The target is a STAS/SEC14 domain-containing protein from Endozoicomonadaceae: MKTVADVNAIQMRGWPQVELEFVRQASDDEALQWLEDMNGLLARKQPFVMLIHARPNSQFSPEARKALGLWFKEQRANLGQYCLGVARLVDNVEQGQRVVGEKMQAAMPFPMMAVTSVHAANHWLRQQLN

The starting binder is an antibody Fv: VH: QVQLLESGAELARPGASVKLSCKASGYTFTNYWMQWVRQRPGQGLEWIGAILIFNGETRYSQKFKGKATLTADTSSSTASMQLSSLASEDSAVYYCARGNFPLLYWGQGTSVTVSS VL: DIQMTQSPSSLSASLGGKVTITCKANQDIRHLLAWYQHKPGKGPRLLIYYAIAKRSGISSRFSGSGSGRDYSFSISNLEPEDAATYYCLQFKSDLLTFGGGTKLEIK

Modelled complex:
Amino acid sequence: MKTVADVNAIQMRGWPQVELEFVRQASDDEALQWLEDMNGLLARKQPFVMLIHARPNSQFSPEARKALGLWFKEQRANLGQYCLGVARLVDNVEQGQRVVGEKMQAAMPFPMMAVTSVHAANHWLRQQLN
Amino acid sequence: QVQLLESGAELARPGASVKLSCKASGYTFTNYWMQWVRQRPGQGLEWIGAILIFNGETRYSQKFKGKATLTADTSSSTASMQLSSLASEDSAVYYCARGNFPLLYWGQGTSVTVSS
Amino acid sequence: DIQMTQSPSSLSASLGGKVTITCKANQDIRHLLAWYQHKPGKGPRLLIYYAIAKRSGISSRFSGSGSGRDYSFSISNLEPEDAATYYCLQFKSDLLTFGGGTKLEIK
Repeated sequence: MKTVADVNAIQMRGWPQVELEFVRQASDDEALQWLEDMNGLLARKQPFVMLIHARPNSQFSPEARKALGLWFKEQRANLGQYCLGVARLVDNVEQGQRVVGEKMQAAMPFPMMAVTSVHAANHWLRQQLN
Repeated sequence: QVQLLESGAELARPGASVKLSCKASGYTFTNYWMQWVRQRPGQGLEWIGAILIFNGETRYSQKFKGKATLTADTSSSTASMQLSSLASEDSAVYYCARGNFPLLYWGQGTSVTVSS
Repeated sequence: DIQMTQSPSSLSASLGGKVTITCKANQDIRHLLAWYQHKPGKGPRLLIYYAIAKRSGISSRFSGSGSGRDYSFSISNLEPEDAATYYCLQFKSDLLTFGGGTKLEIK
């Protein structure tokens, strides 16, 4: 019988729409693996968009967040060049305002939008790829 | 599970060429660089080069330009390194390692012996 | 190419002690440095990445620090299993460079 603990904490698939789901809190090794996978996407030097869904209780450990911060600082320019947009799949408008707020959008090197359905996400992300 | 299975030990004469292989399994081969590293007896680790499997793009240490040639075959999930014009100083253990960064997974090493 | 100067090349230390190994780059590498442990007959083992982040399952006795060009790696409360050769690796460039290595003996 499979439980949440039996599935990968970070699931990433698809191209050029990359679909990323944070299913549970990742181990530090799982987070490191994900950063390596992100570097693989950026190494293609081709445009892409992302759909991100973070389930409850999927926050990184302090050590993993530190590594993510260092990774992001180094990859910021590449993300700005190749990541054309990120849609955050959220449950409702209020959650959207918390996860895609004014400060977050200003800090990111790509457009971001909170969406409440996969259909809305696909519509917006397709527009970003044009 | 990620696995990198390297080819068997090689015994070569000076001036010859050898081709080492690294068969990958347990992951999407085309999503990653394959790195090559050697260690001569009593010496440290030396980076040789890397190939981006996605498009075949290569990088080489200046020391190994003209010595090593990196290729990959996506149909068999195998990365290869050809070492040419072998000399005694090329006797070493050679590793493949998967890593867009850092190098997380390593093969077991292939011993190359160049007999004088 | 980015060059890494690692020191010392070898050292011997007592159980329970502490050792520190350094790597110096010829240019700013912005924390893009990893530390590896290598034992005979095995492939290298990643211990620390981004200069300061420990890999999962790595003992709290291991630590990394530094910035810019100057980086350090320490092992406290030494155990017999720590006998190995240790390497830094810079990954700021696609042209990777290892330090020369430090052989640690436990007496």

The site is mostly helical. One target stretch runs from Asp28 to Gln46, mixing acidic residues with Leu32, Ala43 and Arg44. Another runs from Glu63 to Glu74 and includes hydrophobic Leu70 and Trp71. Numbering is sequential along each chain and follows no antibody scheme. All structures and binding effects here are computed, not measured. Each mutant is made from the running best, initially the starting antibody, and compared with it.

Q: Light-chain Tyr50 rests against target Leu70 and Trp71. What does Y50W do?

A: It comes out far behind in the prediction and is dropped. Tryptophan keeps both contacts and adds target Leu35 and Ala67, so the contacts do not explain the loss. The larger ring may fit awkwardly.

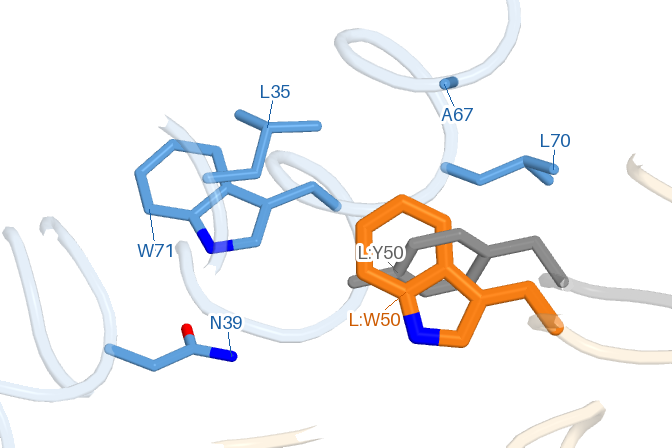
Light-chain Y50W near target Leu35, Ala67, Leu70 and Trp71, with the old side chain gray, the new one orange and target residues blue. Each close-up shows one of several predicted models, with close polar atoms joined by dashes; the description keeps to bonds found in a majority of the models.

Q: Heavy-chain Tyr105 grazes target Gln33, and light-chain Leu32 lies against target Glu74. How does heavy-chain Y105Q fare with light-chain L32H?

A: The mutant scores far below the running best, and neither swap is kept. It cannot be placed reliably on the target, so its contacts and each swap's share of the loss are unknown.

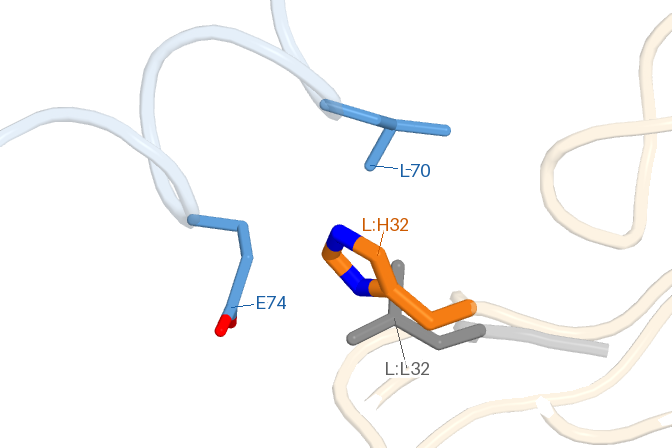
Light-chain L32H with target Leu70 and Glu74.

Q: Light-chain Ile52 contacts target Lys66 and Leu70. What happens with I52V?

A: Predicted binding is about the same, and isoleucine stays. The shorter valine only brushes target Glu63, Lys66 and Leu70, suggesting that isoleucine's closer packing contributes little.

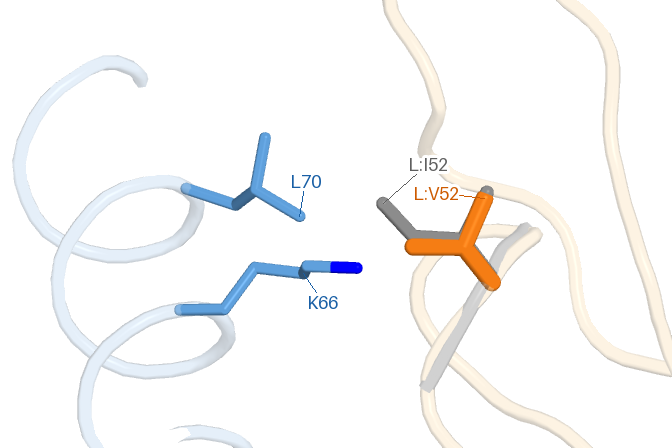
Light-chain I52V beside target Lys66 and Leu70.

Q: What about I52F at that same light-chain isoleucine, next to target Lys66 and Leu70?

A: This swap is predicted to improve binding, and the mutant becomes the running best. Phenylalanine keeps both contacts, while neighboring light-chain Ala53 now meets target Glu63. A flat, nonpolar ring probably covers the leucine and the lysine's hydrocarbon stem better than isoleucine or valine can.

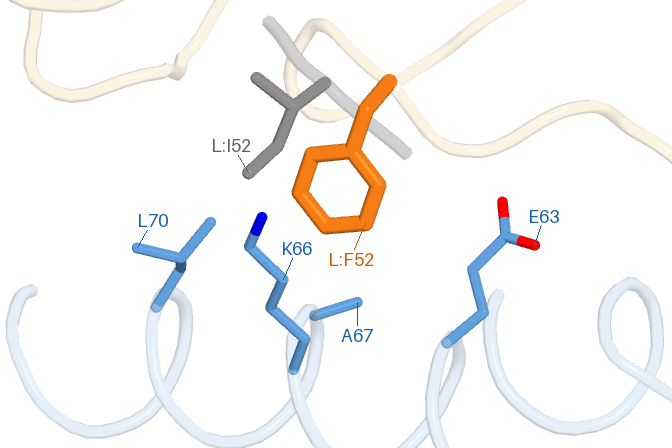
Light-chain I52F among target Glu63, Lys66, Ala67 and Leu70.

Q: Heavy-chain Pro102, in CDR-H3, sits against target Leu32. What follows from P102F?

A: The result is a much poorer predicted binder, so proline stays. Phenylalanine touches target Leu32 and Glu36, and both its backbone and that of heavy-chain Phe101 hydrogen-bond to Glu36. However, that glutamate loses its salt bridge to heavy-chain Arg98 and its packing with heavy-chain Asn100. Rigid proline may hold the loop in a shape that supports those interactions.

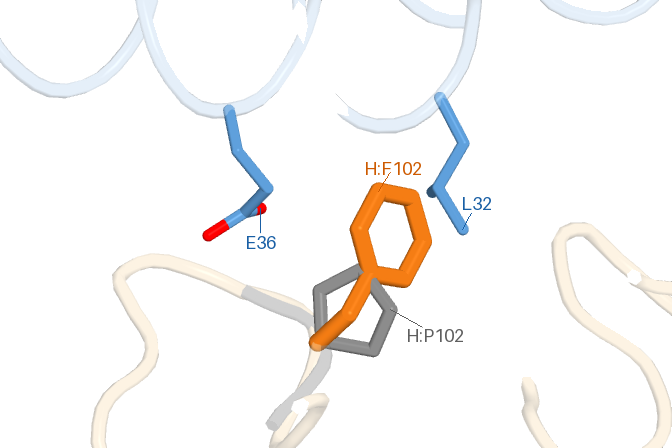
Heavy-chain P102F with target Leu32 and Glu36.

Q: Heavy-chain Phe101 lightly contacts target Glu36 and Asn39, while the backbone of light-chain Lys54 hydrogen-bonds to target Glu63. What do heavy-chain F101Q and light-chain K54N do together?

A: They are predicted to impair binding and are discarded. The glutamine's backbone bonds to target Asn39, and heavy-chain Tyr105 bonds to target Gln33. The new asparagine loses the backbone bond and only skims target Asp28 and Glu63. Removing a positive charge near these acids could be costly, though losing the phenylalanine ring may matter too.

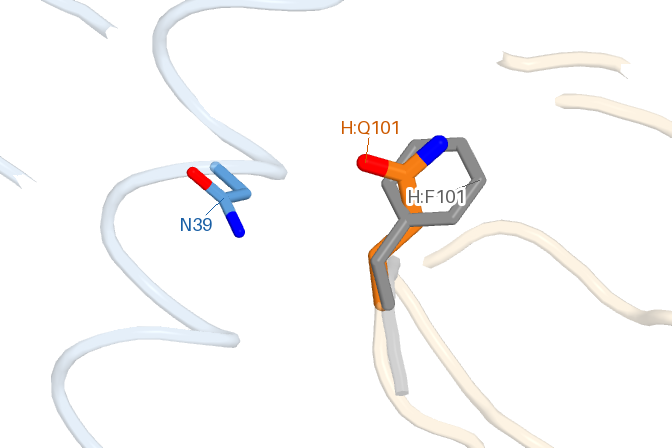
Heavy-chain F101Q beside target Asn39.

Q: Light-chain Phe52 covers target Lys66 and Leu70, and light-chain Ser56 touches target Asp29, hydrogen-bonding to it through the serine's backbone. How does F52Y with S56Y compare?

A: It falls far behind in the prediction, leaving the running best unchanged. Both tyrosines keep the packing partners of the residues they replace, but the backbone bond to Asp29 disappears. Bulk in place of serine may shift the loop, or a hydroxyl may be unwelcome near target Leu70. This mutant cannot separate the two.

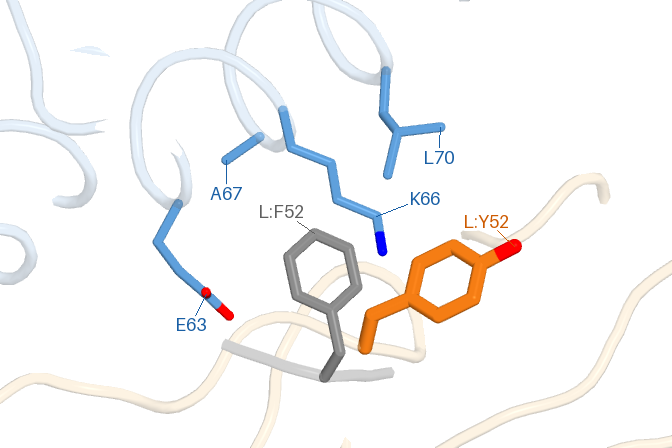
Light-chain F52Y near target Glu63, Lys66, Ala67 and Leu70.

Q: Heavy-chain Phe54, in CDR-H2, lies against target Arg44 and Gln46. What is the effect of F54P?

A: The mutant scores far below the running best and is set aside. Proline contacts target Gly40, Ala43 and Arg44 but misses Gln46. Heavy-chain Asn55 takes over from heavy-chain Leu52 at target Ala43, and heavy-chain Asn100 loses its hydrogen bonds with target Glu36. Besides removing the aromatic ring, proline probably reshapes the loop and shifts how the heavy chain sits.

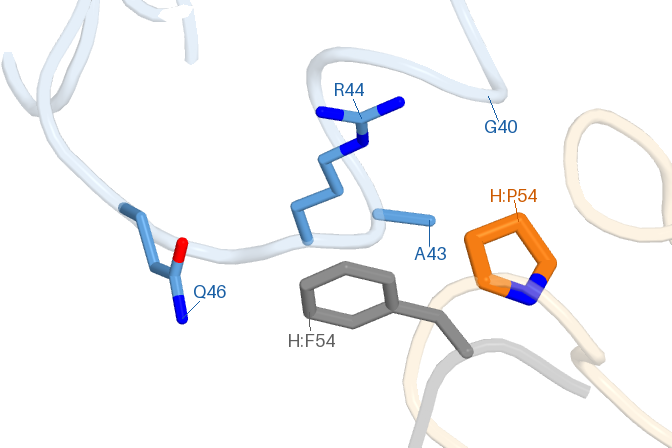
Heavy-chain F54P with target Gly40, Ala43, Arg44 and Gln46.

Q: Light-chain Arg30 and Leu32 both touch target Glu74, the arginine forming a salt bridge. What happens with R30Y plus L32K?

A: The pair is predicted to impair binding greatly and is not kept. Tyrosine finds no consistent partner on the target, and lysine lies against Glu74 without forming a salt bridge. The missing charge pair is a plausible cause, although replacing the nonpolar leucine may also hurt.

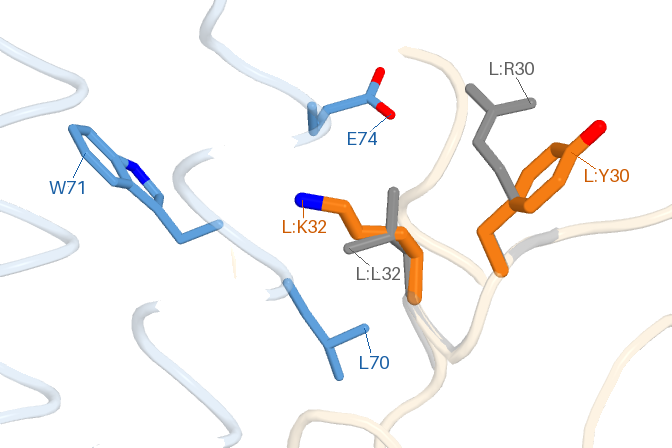
Light-chain R30Y and L32K near target Leu70, Trp71 and Glu74.

Q: What if light-chain Arg30, the salt-bridge partner of target Glu74, takes the single swap R30K?

A: The mutant is roughly level in the prediction, and arginine stays. The new lysine only grazes target Leu70 and Glu74, but light-chain Lys92 now forms a salt bridge with Glu74. This suggests that the glutamate's positive partner can come from more than one position.

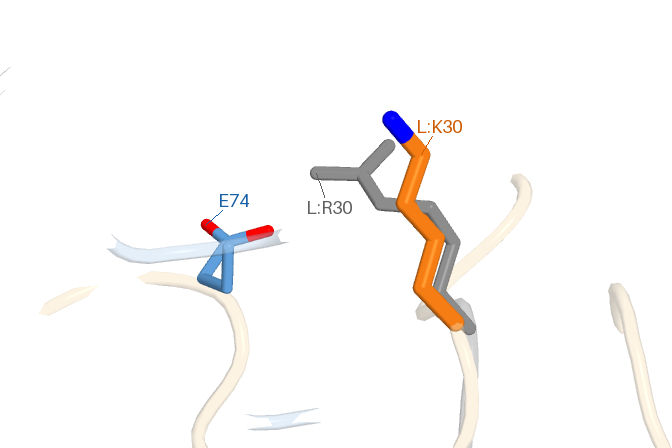
Light-chain R30K beside target Glu74.

Q: Heavy-chain Phe54 contacts target Arg44 and Gln46, while heavy-chain Leu104 brushes target Leu32, Gln33 and Glu36. How do F54I and L104G fare together?

A: They give a poorer predicted binder and are dropped. Isoleucine keeps only Arg44, and glycine makes no lasting contact. Heavy-chain Asn31 loses its hydrogen bond to target Arg44, and light-chain Ala53 and Lys54 lose their hold on target Glu63. Either the missing ring or a more flexible CDR-H3 could be responsible.

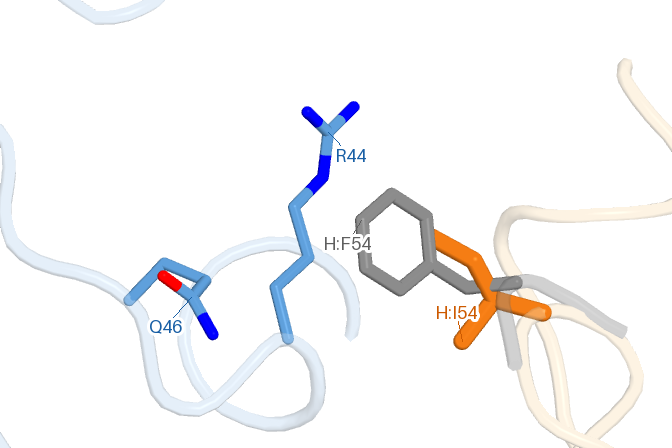
Heavy-chain F54I with target Arg44 and Gln46.

Q: Light-chain Tyr49, a framework residue, meets target Leu32, and light-chain Phe52 meets target Lys66 and Leu70. What does Y49F with F52L do?

A: It comes out far behind in the prediction, and the running best stands. The new phenylalanine keeps target Leu32 and adds Ala67, but the new leucine misses Leu70, and light-chain Ala53 no longer packs against target Glu63. Reduced coverage of this helix may explain the drop, though removal of the tyrosine hydroxyl could contribute.

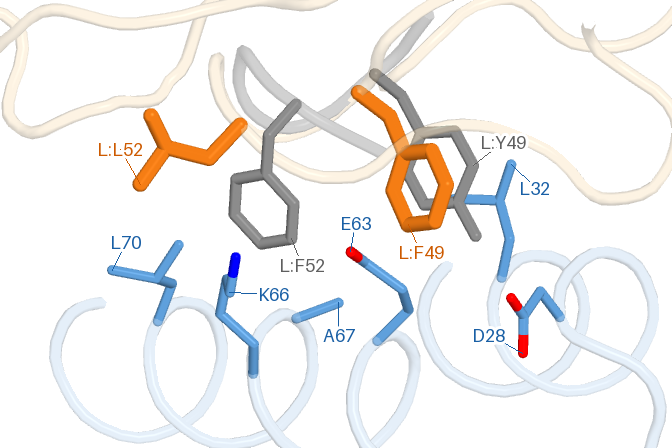
Light-chain Y49F and F52L among target Leu32, Glu63, Lys66, Ala67 and Leu70.

Q: With heavy-chain Phe54 on target Arg44 and Gln46, and heavy-chain Leu104 skimming target Leu32, Gln33 and Glu36, what comes of F54Y plus L104V?

A: The mutant scores above the running best, and both swaps are carried forward. Tyrosine preserves the ring's contacts and adds a hydrogen bond to Gln46, while valine just brushes Glu36. Heavy-chain Pro102 loses its packing on target Leu32, and light-chain Lys54 its bond to target Glu63. The new hydrogen bond may drive the gain, but neither swap is tested alone.

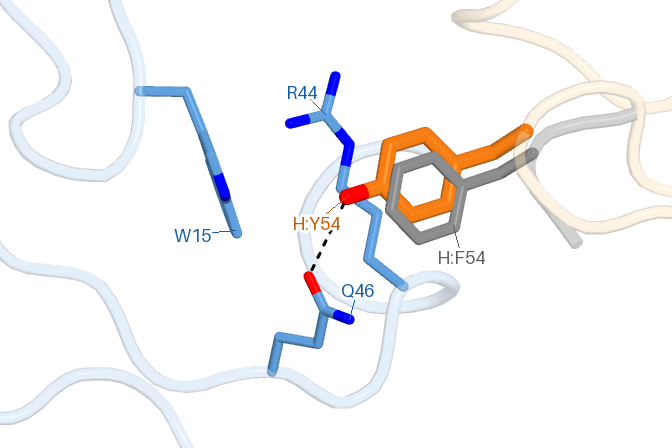
Heavy-chain F54Y near target Trp15, Arg44 and Gln46.

Q: Heavy-chain Leu52, in CDR-H2, touches target Ala43. What does L52F do?

A: It comes out ahead in the prediction and joins the running best. Phenylalanine spans target Gly40, Ala43 and Arg44. Heavy-chain Val104 now reaches target Leu32, and light-chain Lys54 regains its backbone bond to target Glu63. The small glycine and alanine probably leave a shallow surface that a ring covers more fully than leucine.

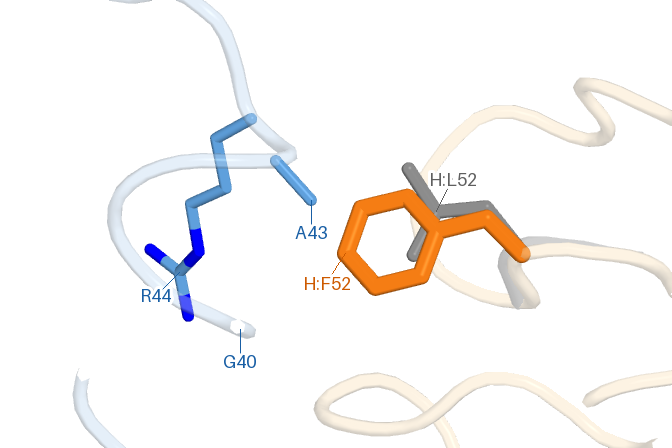
Heavy-chain L52F with target Gly40, Ala43 and Arg44.

Q: Which design is best overall?

A: The one combining light-chain I52F with heavy-chain L52F, F54Y and L104V. It is a far better predicted binder than the start, and its interface is modelled with confidence. Its sequence is: VH: QVQLLESGAELARPGASVKLSCKASGYTFTNYWMQWVRQRPGQGLEWIGAIFIYNGETRYSQKFKGKATLTADTSSSTASMQLSSLASEDSAVYYCARGNFPLVYWGQGTSVTVSS VL: DIQMTQSPSSLSASLGGKVTITCKANQDIRHLLAWYQHKPGKGPRLLIYYAFAKRSGISSRFSGSGSGRDYSFSISNLEPEDAATYYCLQFKSDLLTFGGGTKLEIK

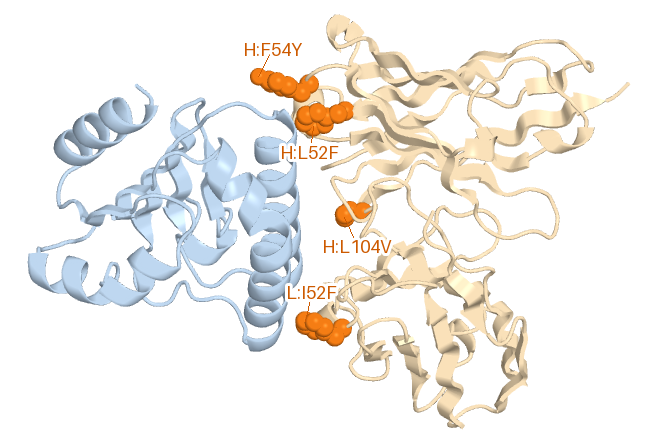
The final complex, with the target pale blue, the binder pale orange and side chains that differ from the start as orange spheres.

Q: What does this target want from a binder?

A: The predictions favor aromatic rings at particular spots: light-chain Phe52 over target Lys66 and Leu70, light-chain Tyr50 on Leu70 and Trp71, heavy-chain Phe52 over Gly40 and Ala43, and heavy-chain Tyr54 at Arg44 and Gln46. They also favor positive partners for the target's acids, with heavy-chain Arg98 at Glu36, light-chain Arg55 at Asp29, and light-chain Arg30 or a nearby lysine at Glu74. Hydrogen bonds from heavy-chain Asn100 and light-chain Ser56 support this arrangement.

The predictions argue against tryptophan at light-chain 50, phenylalanine in place of heavy-chain Pro102, and proline at heavy-chain 54. Paired swaps suggest, less firmly, keeping light-chain Leu32 nonpolar and light-chain Ser56 small. Extra contacts alone are a poor guide to predicted binding, especially when they displace a salt bridge or backbone hydrogen bonds.